The target was the T6SS transcription factor RovC-like DNA binding domain-containing protein from Mesorhizobium.

Target sequence: MKYTDVEPGPQDEVPWSERLTAYDKEHFKTYLRFLDASAADASSEEMAQVILGIDPAEEPVRARKAARSHLDRANWMMMTGYSRK

Starting nanobody, numbered sequentially: QVQLQESGGGLVQPGGSLRLSCAASGFTFSSSLIYWVRQAPEKGLEWVSTINADGDTTYYKDSVKGRFTVSRDNAKNTLYLQMNSLKPEDAAQYYCAKLEYTKDRDTGSRYYKRYRGQGTQVTVSS

Backbone model:
Amino acid sequence: MKYTDVEPGPQDEVPWSERLTAYDKEHFKTYLRFLDASAADASSEEMAQVILGIDPAEEPVRARKAARSHLDRANWMMMTGYSRK
Amino acid sequence: QVQLQESGGGLVQPGGSLRLSCAASGFTFSSSLIYWVRQAPEKGLEWVSTINADGDTTYYKDSVKGRFTVSRDNAKNTLYLQMNSLKPEDAAQYYCAKLEYTKDRDTGSRYYKRYRGQGTQVTVSS
Repeated sequence: MKYTDVEPGPQDEVPWSERLTAYDKEHFKTYLRFLDASAADASSEEMAQVILGIDPAEEPVRARKAARSHLDRANWMMMTGYSRK
Repeated sequence: QVQLQESGGGLVQPGGSLRLSCAASGFTFSSSLIYWVRQAPEKGLEWVSTINADGDTTYYKDSVKGRFTVSRDNAKNTLYLQMNSLKPEDAAQYYCAKLEYTKDRDTGSRYYKRYRGQGTQVTVSS
């Protein structure tokens, strides 16, 4: 693991734009993990814990918001992937 | 299977208002992210707005923020777009849409399918 430096960790709330952002490019694999988990009927809390490392027992509101933000952006990226820019 | 049907379009003057509806069936509406897109003559599809499954988070294209409001009624399987202060550039065929995502467990291939209805026409004439 190359963890001796800065890790570009996920944020709680995804930066939103109608265009692809730097965060999107850096975290595309994270978005795919959200889509996979959602297709397998994982809860927002489960996705936040497994993908983002947020403990839903300790921080339930944070976990839910972070998971929803990422899943919403992931869906938007797939929806717009070949119809625009 | 998946069915989406838009309605509520029409002819309005600039500054006018319309409320679009999208009736959904054939899938679990209350667990689905739904979005509005539009297409004007000689243009591609343009994303307009998105609302998440619970309806607590909404997203808008910059040019419609403050004028359009997306909402949903999960008990009625219906998506809405309230359009106020309409401009000539808003004239388009409007569609509601959803994305279906699956991953093949054997190959790992990711499959994306877009669904939309037949659309409803919004015309803004001066």

All structures and binding outcomes described here were predictions from modelled interfaces, and none was measured.

The first variant carried Y35W in CDR1, where the binder's tyrosine rested against M79 on a target helix. The predicted effect of Y35W on binding was a probable wash. The tryptophan kept that contact and also reached the target's N75, but the larger ring apparently brought no net benefit. The starting design remained the parent, the best design so far and the basis for the next swap.

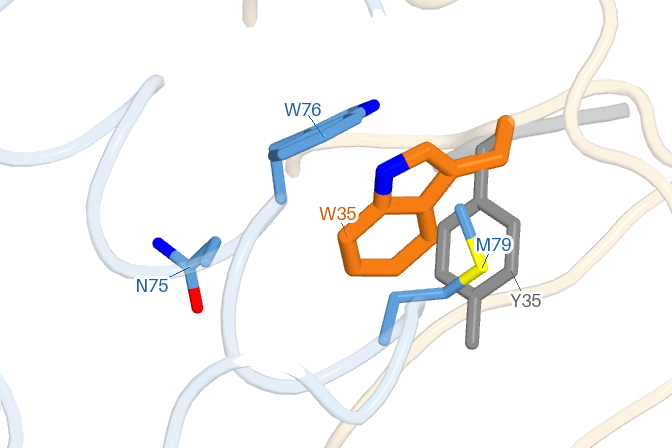
Y35W beside target residues N75, W76 and M79, with the old side chain in gray, the new one in orange and the target's residues in blue. Throughout, dashed lines are the polar contacts of just the one model drawn; the text counts only contacts that most of the models share.

L99K replaced a CDR3 leucine that lay against the target's M78. When introduced into this binder, it was predicted to impair binding. The lysine touched the target's M78 and M79 and hydrogen-bonded to their backbone, but these bonds may not have repaid the cost of placing a charge among nonpolar side chains. The leucine was kept.

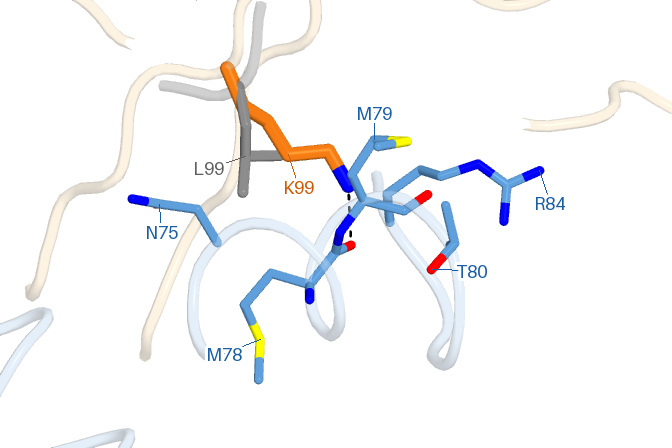
L99K with target residues N75, M78, M79, T80 and R84.

Y35L exchanged the CDR1 tyrosine next to the target's M79 for a smaller, aliphatic residue. Computed binding with Y35L improved, and this variant became the parent. The leucine still met M79, so no new partner explained the gain. Since tyrosine and tryptophan had fared alike, a compact hydrophobic side chain perhaps fitted the methionine better than an aromatic ring did.

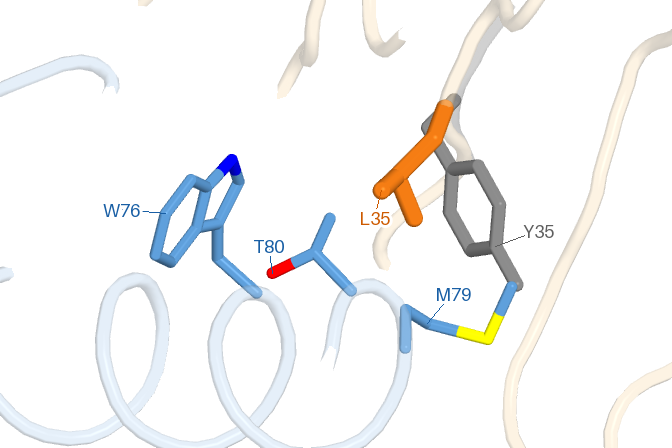
Y35L with target residues W76, M79 and T80.

In CDR2, T57V altered a threonine that only grazed the target's D72. In the presence of T57V, modelled binding appeared greatly diminished, and the binder could not be placed on the target with confidence. Valine is about the size of threonine but has a methyl in place of the hydroxyl, so that polar group may have supported the loop or suited the nearby acid. The slight contact alone did not explain so large a loss.

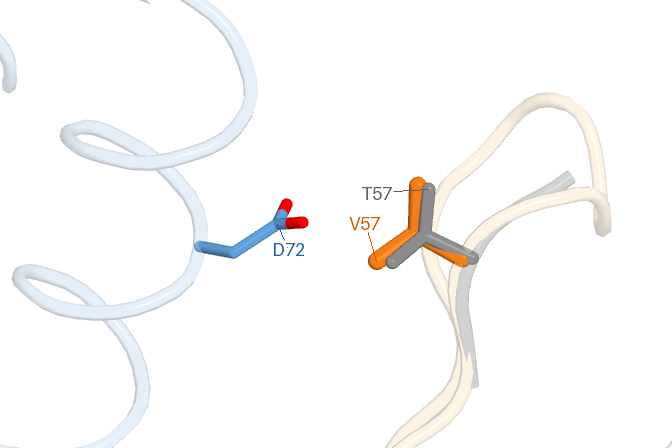
T57V laid onto the parent's pose, with target residue D72.

L33D put an acid in CDR1, where leucine had contacted the target's helical residues D72 and N75. The prediction for L33D was a probable improvement, and the swap joined Y35L in the parent. The aspartate stayed against N75 and lay close to the like charge of D72. Elsewhere, the binder's N52 gained a hydrogen bond to D72, while its Y101 stopped packing against the target's D36. A small polar residue may have suited this polar patch better than leucine, enough to outweigh the repulsion.

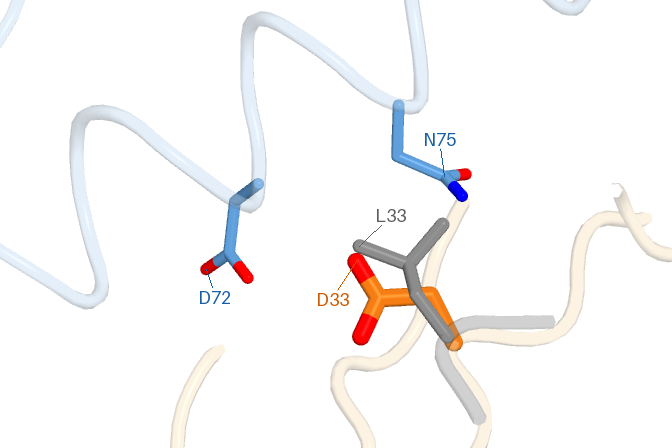
L33D with target residues D72 and N75.

R110E reversed the charge of a CDR3 arginine that leaned on the target's L32 and formed a salt bridge with its D36. Introduced into the parent, it was predicted to impair binding severely. No reliable arrangement of the complex emerged. The likely reason was that glutamate could not pair with D36 and would instead repel it.

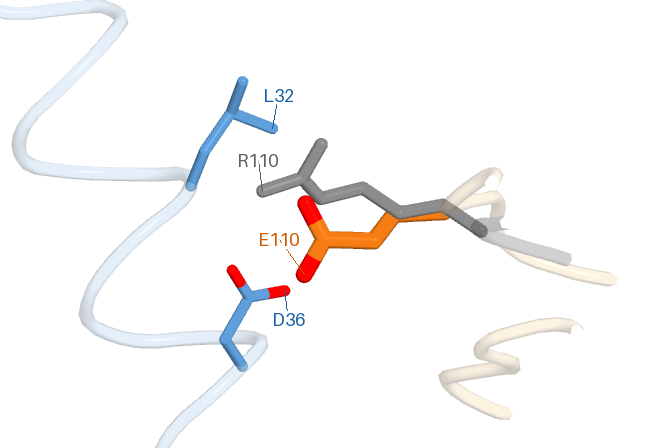
R110E superposed on the parent's pose, with target residues L32 and D36.

A53P changed a CDR2 alanine that had no consistent contact with the target. Predicted binding with A53P improved, and the swap was carried forward with L33D and Y35L. The proline settled against the target's R68. The binder's D33 now formed a salt bridge with R68 and touched the target's D72, while the binder's N52 lost its hydrogen bond to D72. Proline restricts the backbone, and it may have held the loop in a shape that favored the new charge pair.

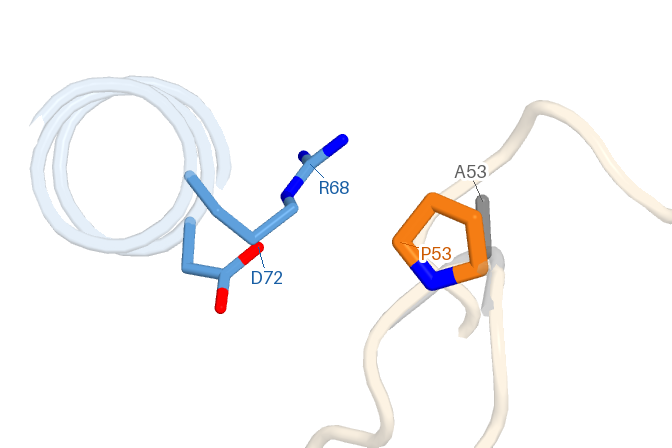
A53P with target residues R68 and D72.

R114E replaced a CDR3 arginine that hydrogen-bonded to the backbone of the target's M78 and lay along its M79. In the presence of R114E, computed binding appeared sharply diminished. The glutamate touched the target's M79 and Y82, and the binder's D33 gained a hydrogen bond to the target's N75, but the backbone bond was gone. Carbonyl oxygens exposed near the end of a helix tend to favor a positive neighbor, which would make an acid a poor match here.

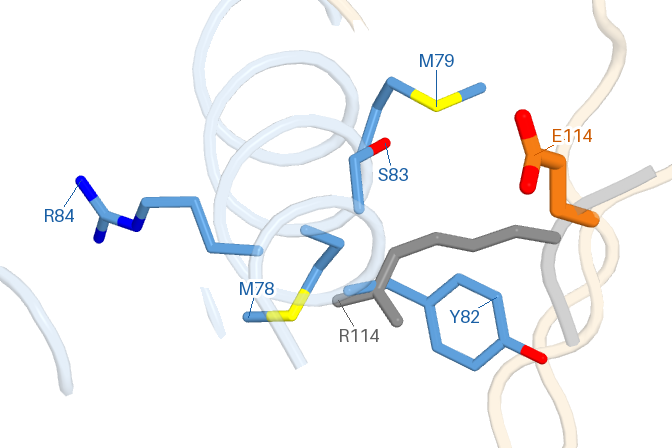
R114E with target residues M78, M79, Y82, S83 and R84.

R110Y set an aromatic ring in place of the CDR3 arginine that engaged the target's L32 and D36. The modelled result was a probable impairment, and a large one. The tyrosine merely brushed the target's A39, and the binder's Y101 lost its hydrogen bond to D36. Farther away, the target's R68 lost its salt bridge to the binder's D33 and its contact with P53, pairing with the binder's D54 instead. Together with R110E, this suggested that the site needed the arginine's charge and reach, and that avoiding repulsion was not enough.

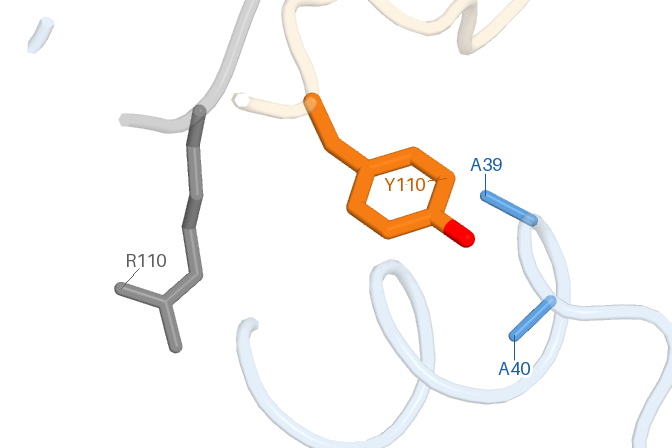
R110Y, with the parent laid onto the variant's pose and target residues A39 and A40 drawn.

D33F removed the CDR1 aspartate that paired with the target's R68 and touched its D72 and N75. When introduced into this binder, the swap was expected to impair binding greatly. The phenylalanine still contacted D72 and N75, but R68 formed salt bridges with the binder's D54 and D56 instead. The binder's P53 parted from R68, and its L99 from N75. As leucine had also ranked below aspartate, this position seemed to favor a small, charged side chain over hydrophobic bulk.

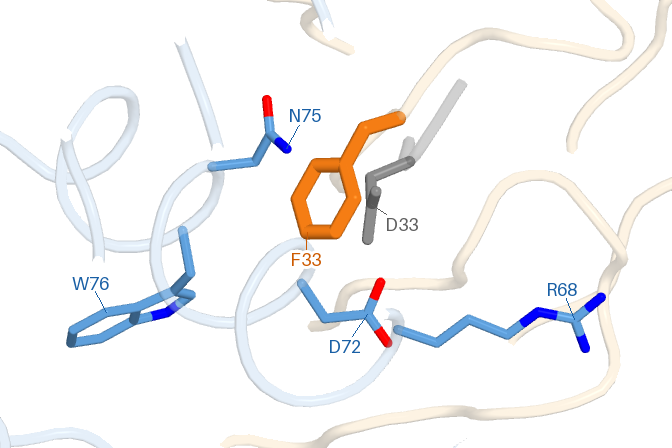
D33F with target residues R68, D72, N75 and W76.

R114A cut back the CDR3 arginine that bonded to the target's M78 backbone and rested on its M79. Modelled binding with R114A worsened. The alanine contacted the target's M79 and Y82 but offered no side-chain hydrogen bond, and the binder's L99 lost contact with the target's N75. The penalty was milder than with glutamate, consistent with removal of a useful charge costing less than its reversal.

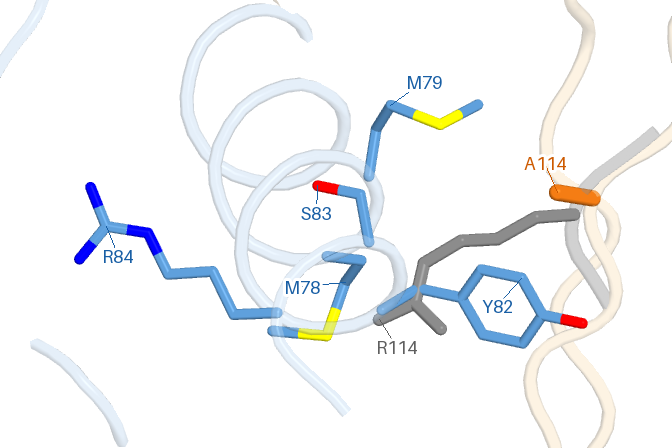
R114A with target residues M78, M79, Y82, S83 and R84.

L99Y enlarged the CDR3 leucine, which in the current parent nestled among the target's N75, M78 and M79. With L99Y present, predicted binding appeared much diminished, and modelling gave no trustworthy placement of the binder. The ring was perhaps too bulky for the space. Taken with L99K, the result pointed to a site suited to a nonpolar side chain of moderate size.

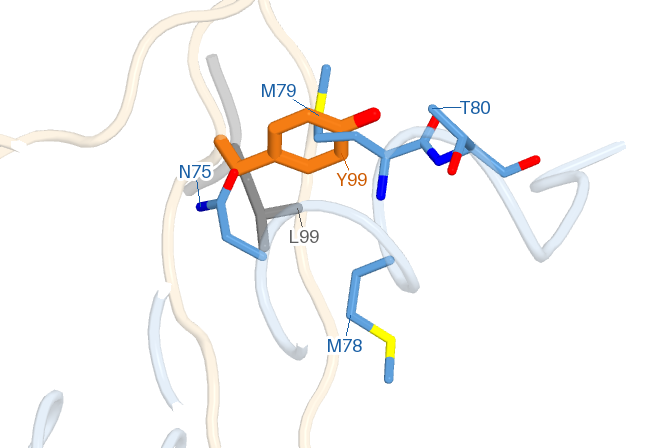
L99Y laid onto the parent's pose, with target residues N75, M78, M79 and T80.

R114Q substituted a neutral amide for the CDR3 arginine that met the target's M78 backbone and M79. The computed effect of R114Q was a probable impairment. The glutamine stayed against M79 and hydrogen-bonded to that residue's backbone instead. A backbone bond alone thus seemed insufficient, and the swaps at this position were all consistent with a preference for positive over neutral side chains, and for neutral over negative.

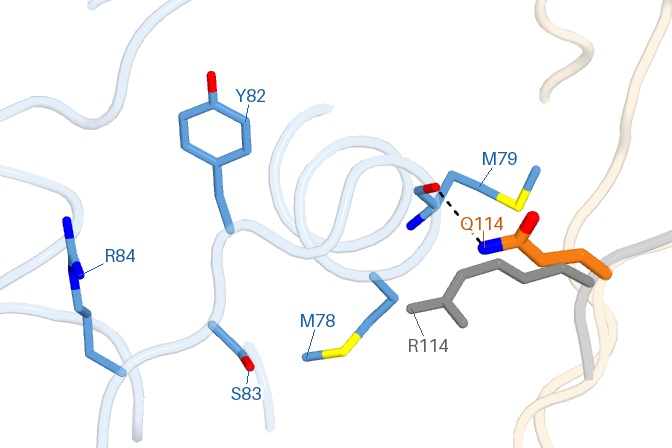
R114Q with target residues M78, M79, Y82, S83 and R84.

Y101R replaced a CDR3 tyrosine that covered L35 and A39 on a target helix and hydrogen-bonded to the target's D36. Placed in the parent, it was predicted to impair binding severely. The position of the binder became too uncertain for contacts to be assigned. Arginine could in principle have paired with D36, but the binder's K103 and R110 already did so, and the swap probably crowded positive charges together while giving up the ring's packing.

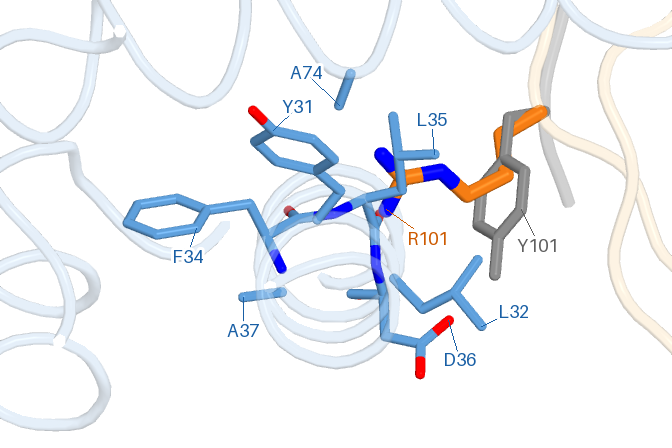
Y101R superposed on the parent's pose, with target residues including L32, L35 and D36.

Y59L altered the CDR2 tyrosine that lay against the target's W16 and D72 and hydrogen-bonded to the latter. Computed binding with Y59L worsened greatly, leaving no dependable model of the complex. Leucine lacks both the hydroxyl that met D72 and the aromatic ring, and either loss could have been responsible. The same exchange had helped at binder position 35, where the tyrosine made no hydrogen bond to the target.

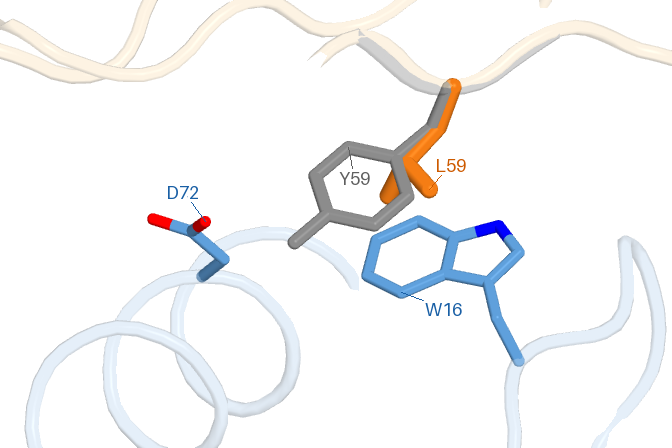
Y59L laid onto the parent's pose, with target residues W16 and D72.

N52I changed a CDR2 asparagine that only skimmed the target's R68 and D72. In the presence of N52I, modelled binding appeared strongly diminished, and no convincing bound orientation was found. Such light contacts did not account for the effect. A branched, nonpolar residue may have disturbed the loop beside the binder's P53 or sat poorly near the charged target residues.

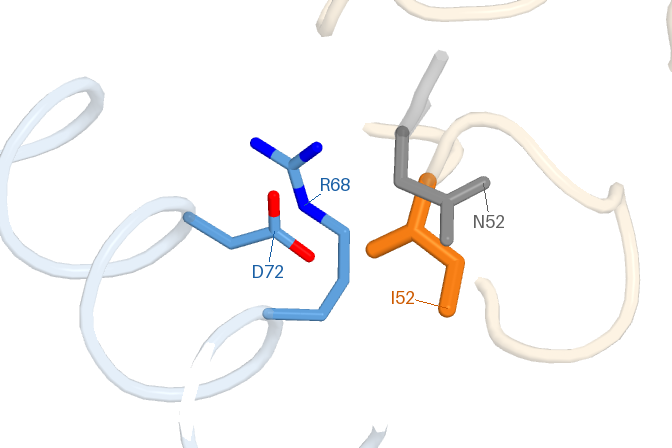
N52I with target residues R68 and D72.

The best design of the series carried L33D+Y35L+A53P. Its predicted binding ranked far above that of the starting design, and its interface was modelled with moderate confidence.

Final sequence: QVQLQESGGGLVQPGGSLRLSCAASGFTFSSSDILWVRQAPEKGLEWVSTINPDGDTTYYKDSVKGRFTVSRDNAKNTLYLQMNSLKPEDAAQYYCAKLEYTKDRDTGSRYYKRYRGQGTQVTVSS

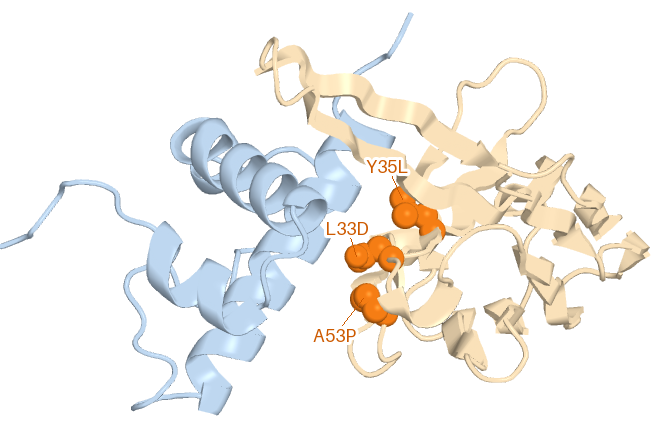
The whole final complex, with the target in pale blue, the binder in pale orange and the side chains of L33D+Y35L+A53P as orange spheres.

Overall, the predictions favored a binder that matched each patch of the target with its own chemistry. Around the target's M78 and M79, they favored leucines at binder positions 35 and 99, with an arginine at 114 to reach the target backbone. Around the target's R68, D72 and N75, they favored a binder with aspartate at 33, proline at 53 and a hydrogen-bonding tyrosine at 59, along with the small polar N52 and T57, despite their slight contacts. On the target helix bearing L32 and D36, they favored the binder's Y101 and R110, each combining packing with a polar bond to D36. The binder's K103 and Y112 and its framework residues W47, K61 and D62 also lay in the modelled interface, but they were not varied and their preferences remained unknown.

The predictions disfavored removing the binder's arginines at 110 and 114, replacing its tyrosines at 59 and 101, placing lysine or a large ring at 99, and putting hydrophobic side chains at 33, 52 or 57. Added contacts did not by themselves improve predicted binding, which seemed to depend more on whether a side chain's size, polarity and charge suited its surroundings.